Mutating a nanobody against an Mth938-like protein

A glutamate on a β-strand, close to a patch of hydrophobic side chains, marked the binding site on the target, an Mth938-like domain-containing protein from Chromatiaceae. All structures and changes in binding described here came from computation, and none was measured.

Target sequence: MKFSEILDPKALRIEAYDADHFRISGQVFAHAVLLLPPAEVQPWRSGPASTITGADLEPLFNARPQVILIGTGANHCMPPPSLMAAATERGIGIEWMRTGAACRTYNLLASEGRRVATGLLLEHD

Starting nanobody: QVQLVESGGGLVQPGGSLRLSCAASGFTSMLRAMAWFRQAPGKEREGVSWLRLSTGATTYVDSVKDRFTISRHNANNTVYLQMNMLKPEDTAIYYCAAAESSLGPFALEIYDYWGQGTQVTVSS

Predicted complex (target, then binder):
């Protein structure tokens, strides 16, 4: 009998991504996604990372994670100071990076049992 | 593209010191962390030291604490590893690495960029 079947909730795992799709825990998504603890995937938002607003982050804040990852697509995006401050005021770590880096970092943190939430734009966004 | 170039390796006697350098060039504005890894013959690559570029925060593997110091030049993305009180077990190829994430300091999979490595040999 395996202890792991008793102790661990099933975590999401990002299995693949490309310019147009994510494959997450066996399902394919052709849009930007939120991955919310413990194992929820939702549609997120449209448009480039430069247009992310506080309203776009509210589902991530409401999940009360220890850390938020923002995957900005294929291009670097400067995180708005007001959004960084909003996370700091809540005691939530937040990092902005290109989507590929966010996917790898998410899988690492989730595999370590960390309570992590992420918003991921597709690379073509 | 980011390129990383290590220098400063060599042969040294036990108890000696070396200073490794890693110069980062290219589009470095997205980098959040730089680190040193090492790989001894027949072993897995392991983390040695780590630096968060935004704050200067550092982490070290236990076996090098109080002997190695990671630092950076404030004007550019050149990172140093000062290695004191070197032991034969420190013999390895040392690799500089850089990542867009500052989370998971010694997890190999988050490092986007790697140097070619520089040999450090500590022998009596």
């Amino acid at each position: 009998m395996k202890f792991s079947e008793i102790l661990d909730p099933k975590a999401l795992r990002i299995e693949a991504y490309d310019a147009d799709h994510f494959r997450i825990s066996g399902q394919v998504f052709a849009h930007a996604v939120l991955l919310l603890p413990p194992a929820e995937v939702q549609p997120w938002r449209s448009g480039p990372a430069s247009t992310i607003t506080g309203a776009d982050l509210e589902p991530l804040f409401n999940a009360r994670p220890q850390v938020i990852l923002i995957g900005t697509g294929a291009n670097h995006c400067m995180p708005p100071p007001s959004l960084m401050a909003a996370a700091t005021e809540r005691g939530i770590g937040i990092e902005w990076m290109r989507t590929g880096a966010a996917c790898r970092t998410y899988n690492l943190l989730a595999s370590e049992g960390r309570r992590v939430a992420t918003g991921l734009l597709l690379e073509h966004d | 593209q980011v390129q990383l170039v290590e220098s400063g390796g060599g042969l040294v006697q036990p108890g000696g010191s070396l200073r490794l350098s890693c110069a980062a060039s290219g589009f470095t504005s997205m980098l959040r962390a730089m680190a040193w890894f090492r790989q001894a013959p027949g072993k897995e690559r392991e983390g040695v030291s780590w630096l968060r570029l935004s704050t200067g925060a550092t982490t070290y593997v236990d076996s090098v604490k109080d002997r190695f110091t990671i630092s950076r030049h404030n004007a550019n993305n050149t990172v140093y590893l000062q290695m004191n009180m070197l032991k034969p077990e420190d013999t390895a190829i040392y690799y500089c690495a850089a990542a867009e994430s500052s989370l998971g300091p010694f997890a190999l999979e988050i490092y986007d960029y790697w140097g070619q490595g520089t040999q450090v040999t500590v022998s009596s």

That glutamate was Glu95. Nearby, the target offered Met97 on the same strand, His76 and Arg98 in loops, and a helix bearing Ala101, Arg104, Thr105, Leu108 and Leu109. The nanobody met this surface mainly through its CDR3 loop. Each design was made from, and compared with, the best one so far, called the template.

1. S101D, in CDR3, ranked far lower than the starting nanobody. The binder's Ser101 had hydrogen-bonded to target Glu95 and rested against Met97 and Thr105, whereas the mutant could not be placed reliably on the target. A larger, negatively charged side chain beside a glutamate was a likely cause.

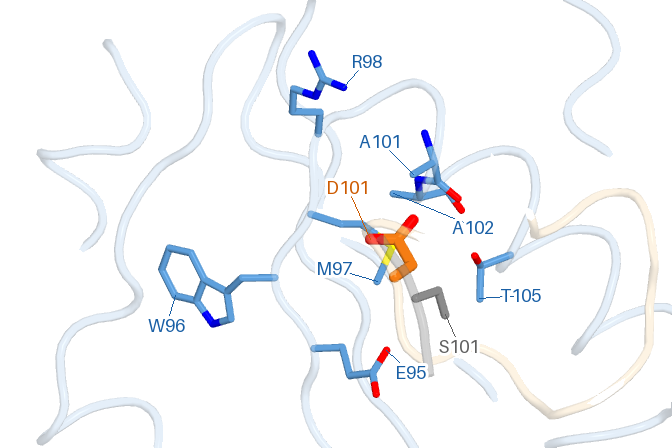
S101D laid onto the template's pose near target Glu95, Met97 and Thr105, with the old side chain gray, the new one orange and target residues blue. Only one of the repeated predictions is pictured each time, with dashes for its possible hydrogen bonds; the discussion ignores those that don't recur across predictions.

2. M30G, in CDR1, left the ranking about the same, and the template stayed. The methionine had leaned on target His76, which glycine hardly reached. Since a whole side chain could be removed, that contact probably contributed little.

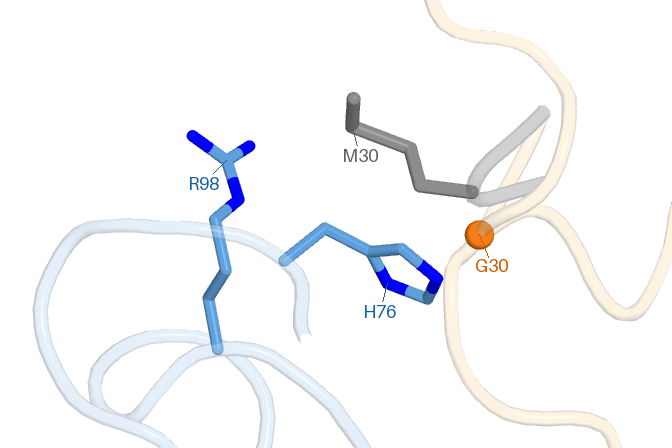
M30G beside target His76 and Arg98.

3. With T55D, in CDR2, the nanobody was predicted to bind more tightly, and this design became the template. Neither threonine nor aspartate made a lasting contact with the target, so the contacts did not explain the gain.

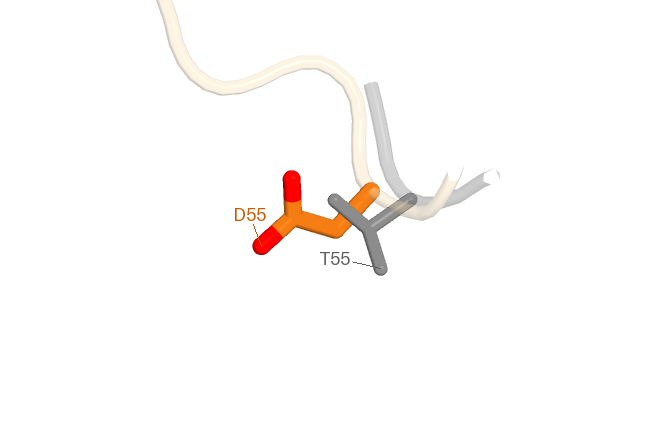
T55D, with no target residue near enough to be drawn.

4. L103Y, in CDR3, ranked higher and was carried forward. Leucine had lain against target Glu95, Thr105 and Leu109; tyrosine kept those neighbours and also reached Val67 on a strand. The binder's Arg32 gained a hydrogen bond to the backbone of target Trp96. The longer aromatic side chain plausibly filled the space between strand and helix more fully.

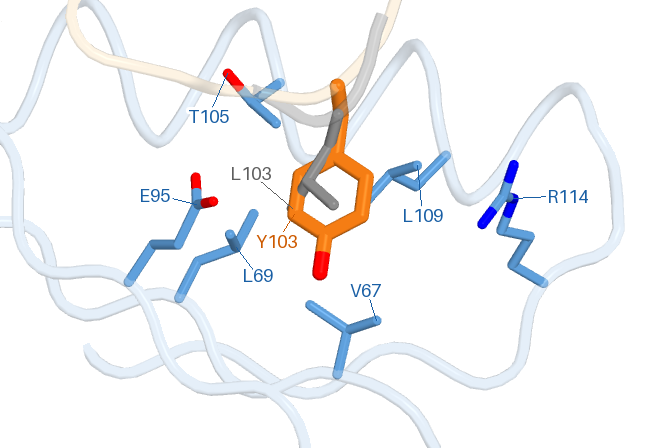
L103Y among target Val67, Glu95, Thr105 and Leu109.

5. F27L, in CDR1, made no clear difference to predicted binding and was not kept. Phenylalanine had touched target His76, while leucine found no stable partner. As in design 2, contact with this histidine seemed dispensable.

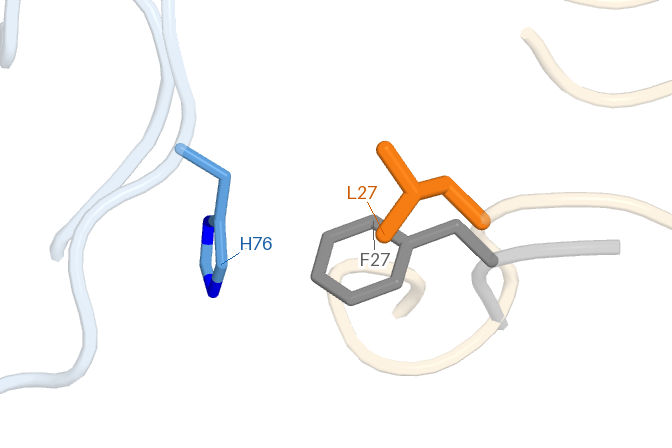
F27L near target His76.

6. S101D, now on the template carrying T55D and L103Y, ranked far lower. Here the serine had sat against target Met97 and Thr105, and aspartate again left the model without a trustworthy binding pose. The improvements elsewhere apparently could not offset the cost of a carboxylate in this spot.

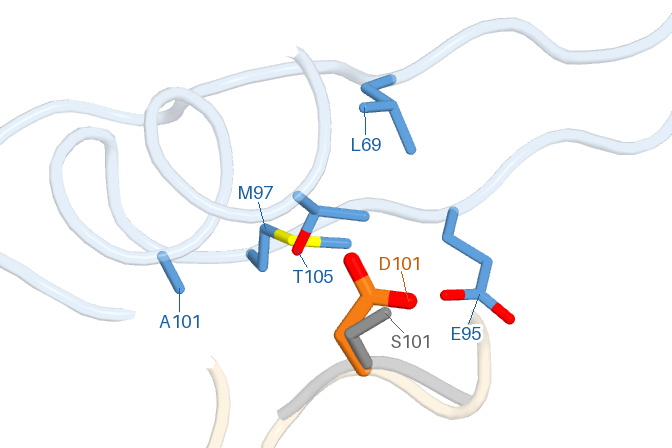
S101D overlaid on the template's pose, with target Leu69, Glu95, Met97 and Thr105.

7. Y113F, in CDR3, was predicted to bind more tightly and became the template. Removing the hydroxyl ended a hydrogen bond to target Arg98, which the ring now only grazed. However, the binder's Asp112 gained a salt bridge to that arginine, and its Glu100 settled against target Met97. Arg98 may have been better served by a charged partner than by a neutral hydroxyl.

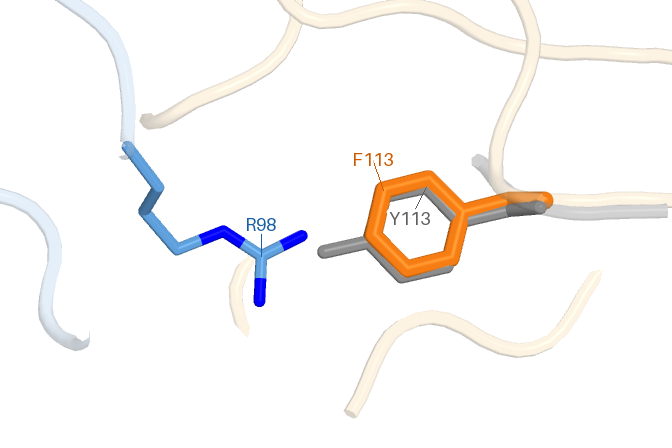
Y113F next to target Arg98.

8. G104P, in CDR3, ranked far below the template and was dropped. Glycine had only brushed target Leu108, and proline pressed against it. Elsewhere, the binder's Arg32 lost its contacts with target Glu95 and Trp96, and its Ser101 lost a hydrogen bond to Glu95. Proline restricts the backbone, so it may have prevented a loop shape that glycine allowed.

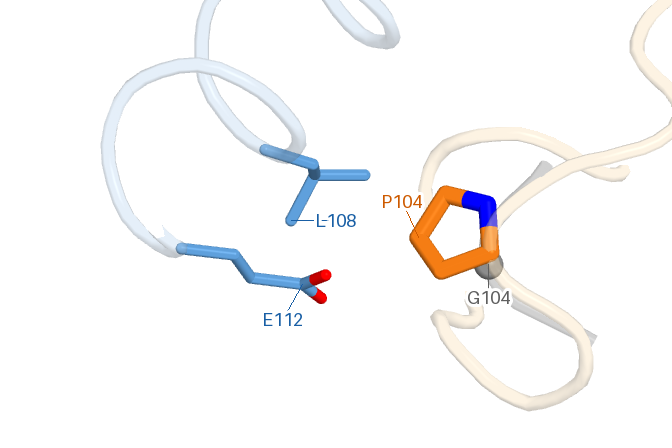
G104P with target Leu108 and Glu112.

9. G104N was predicted to bind far more weakly and was set aside. Unlike glycine, asparagine made firm contact with target Leu108 and hydrogen-bonded to target Glu112, and the binder's Glu109 also reached Leu108. Yet the same contacts with the target's strand disappeared as with proline. Local gains seemed to come at the expense of the binder's overall seating.

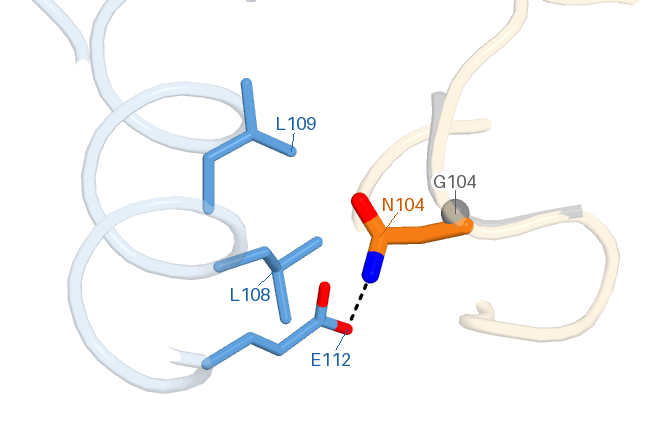
G104N facing target Leu108, Leu109 and Glu112.

10. S101V lowered the ranking sharply, so serine stayed. Valine retained contact with target Met97 but gave up Thr105 and the hydrogen bond to Glu95. The binder's Arg32 also parted from target Glu95 and Trp96, and its Glu100 from target Ala101. Since valine is uncharged, the result suggested a limit on space, which a branched side chain could exceed.

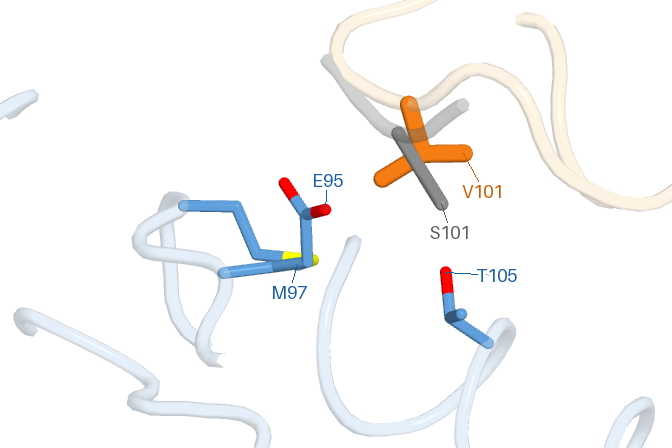
S101V amid target Glu95, Met97 and Thr105.

11. R32K, in CDR1, ranked level with the template and was not adopted. Like arginine, lysine lay against target Glu95 and hydrogen-bonded to the Trp96 backbone, so either long, positive side chain appeared to serve. The links from binder Ser101 to target Glu95 and from binder Asp112 to target Arg98 were lost without evident cost.

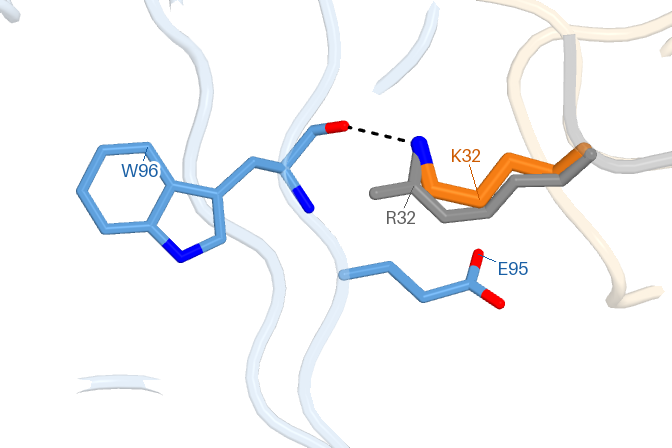
R32K alongside target Glu95 and Trp96.

12. For I110S, in CDR3, predicted binding was much weaker, and the template stood. Isoleucine had covered Thr105 and Leu108 on the target's helix, while serine scarcely reached Leu108. The same links from binder Ser101 and Asp112 vanished as in design 11. Their loss had been tolerated there, which pointed to the missing hydrophobic packing as the cause.

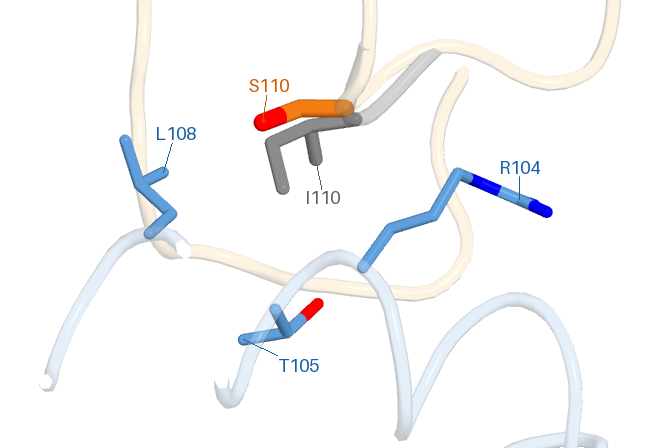
I110S opposite target Arg104, Thr105 and Leu108.

13. I110L ranked about the same as the template and did not replace it. Leucine preserved the contacts with target Thr105 and Leu108 and added Arg104, although the binder's Ala107 came away from Leu108. A hydrophobic side chain of this size seemed sufficient, with either branching pattern.

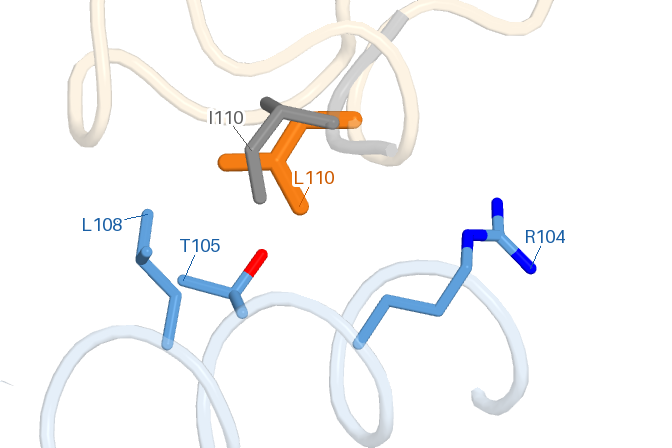
I110L with target Arg104, Thr105 and Leu108.

14. I110N ranked far lower and was discarded. Isoleucine's packing gave way to glancing contacts with target Arg104, Thr105 and Leu108. The binder's Ser101 switched its hydrogen bond from target Glu95 to Thr105, while binder Glu100 lost target Met97 and binder Asp112 lost its bridge to target Arg98. Asparagine is roughly leucine's shape but polar, which strengthened the case for hydrophobicity at this position.

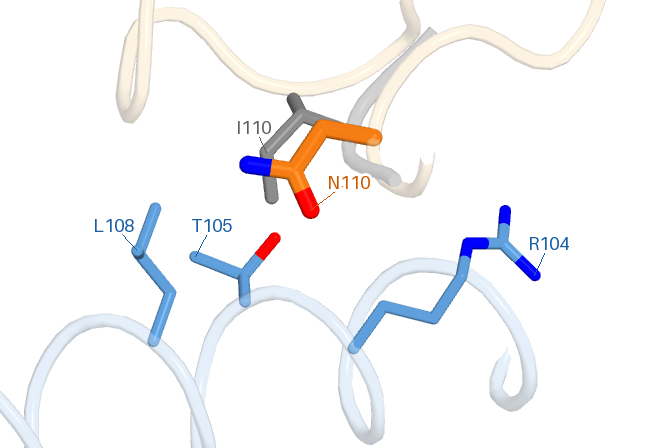
I110N near target Arg104, Thr105 and Leu108.

15. G104F was predicted to bind more weakly, and glycine was retained. The ring spread over target Leu108, Leu109 and Glu112, far beyond glycine's reach. Binder Glu109 gained contact with target Leu108 as binder Ala107 lost it, and binder Arg32 lost its hydrogen bond to target Trp96. Every replacement for this glycine added local contacts yet ranked lower, consistent with a side chain here disturbing the loop's fit.

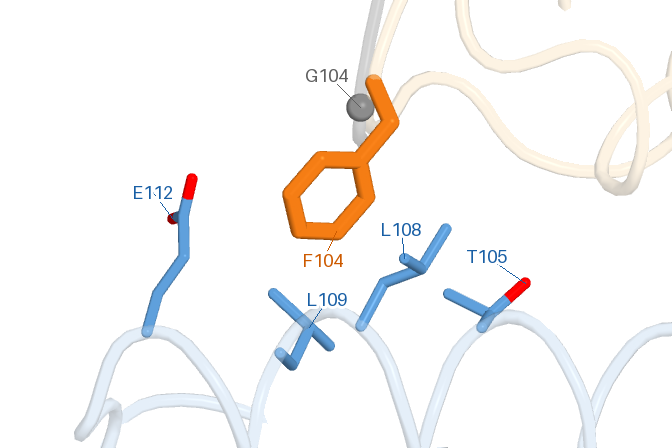
G104F beside target Thr105, Leu108, Leu109 and Glu112.

16. S101G left predicted binding essentially unchanged and was not carried forward. Glycine kept only faint contact with target Glu95 and Met97, so serine's hydrogen bond appeared optional. The binder's Arg32 and Glu100 lost the same contacts as in design 10, meaning those losses alone could not explain valine's result. Small size best accounted for all the variants here.

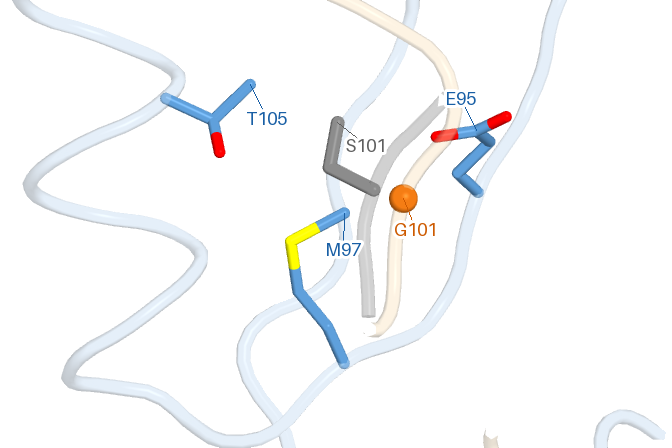
S101G with target Glu95, Met97 and Thr105.

17. A107T, in CDR3, ranked on a par with the template, which was kept. Both alanine and threonine rested on target Leu108, and no other contact changed. The position seemed to have room for a slightly larger residue without profiting from it.

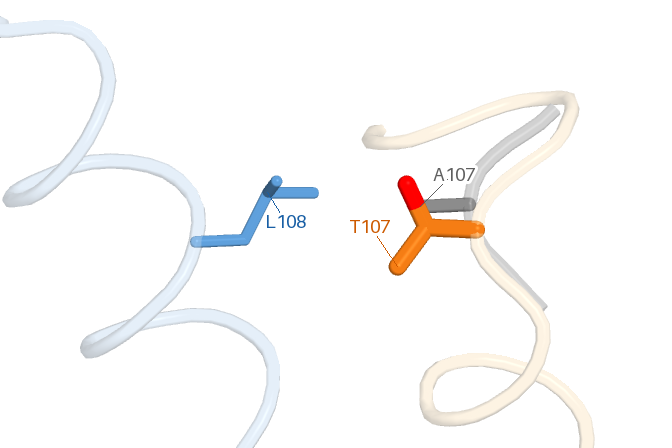
A107T next to target Leu108.

18. D112W, in CDR3, ranked lower and was rejected. Aspartate had formed salt bridges with target Arg98 and Arg104, whereas tryptophan simply lay against Arg104. The binder's Glu100 also lost its contact with target Met97 and its hydrogen bond to the Arg98 backbone. Aromatic bulk was apparently a poor substitute for a negative charge between arginines.

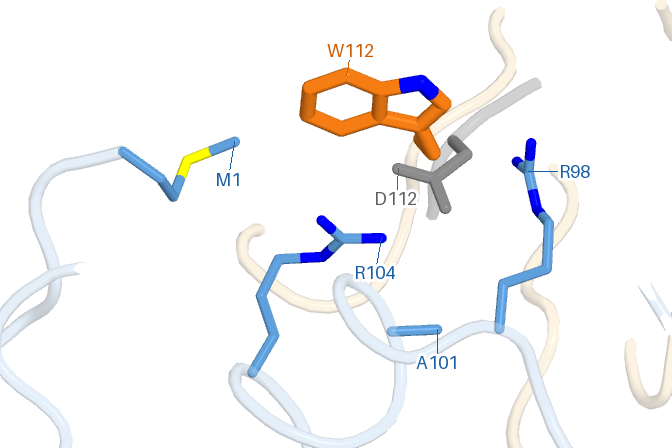
D112W among target Met1, Arg98, Ala101 and Arg104.

The best overall was design 7, which combined T55D, L103Y and Y113F. It ranked far higher than the starting nanobody, and its interface was modelled with confidence.

Final nanobody: QVQLVESGGGLVQPGGSLRLSCAASGFTSMLRAMAWFRQAPGKEREGVSWLRLSDGATTYVDSVKDRFTISRHNANNTVYLQMNMLKPEDTAIYYCAAAESSYGPFALEIYDFWGQGTQVTVSS

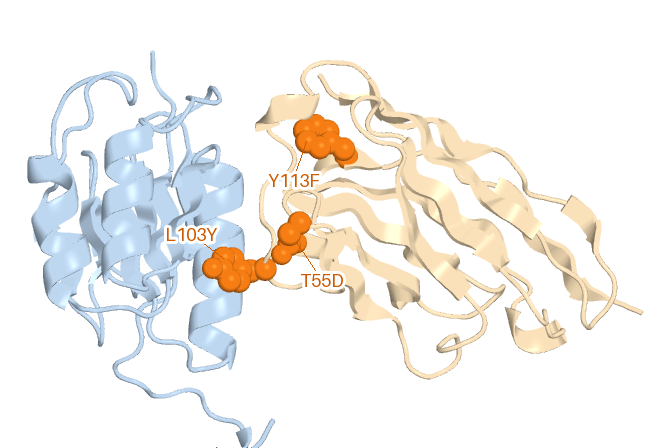
The whole final complex, with the target pale blue, the binder pale orange and the side chains of T55D, L103Y and Y113F as orange spheres.

The predictions favored a binder whose CDR3 matched both the hydrophobic and the charged parts of the site. For the hydrophobic part, that meant tyrosine at binder position 103, reaching target Val67 and Leu109, and isoleucine or leucine at binder position 110, over target Thr105 and Leu108. For the charged part, binder Glu100 paired with target Arg98, and binder Asp112 with both target Arg98 and Arg104. Binder Ser102, never varied, hydrogen-bonded to target Glu95, while arginine or lysine at binder position 32 reached the target's Trp96 backbone. Phenylalanine was preferred to tyrosine at binder position 113, and aspartate to threonine at 55, though no contact explained the latter.

The predictions also favored keeping parts of the binder's loop small, with serine or glycine at 101 and glycine at 104. The changes to avoid were an acidic or branched residue at 101, a side chain at 104, a polar residue at 110 and a bulky aromatic in place of the charge at 112.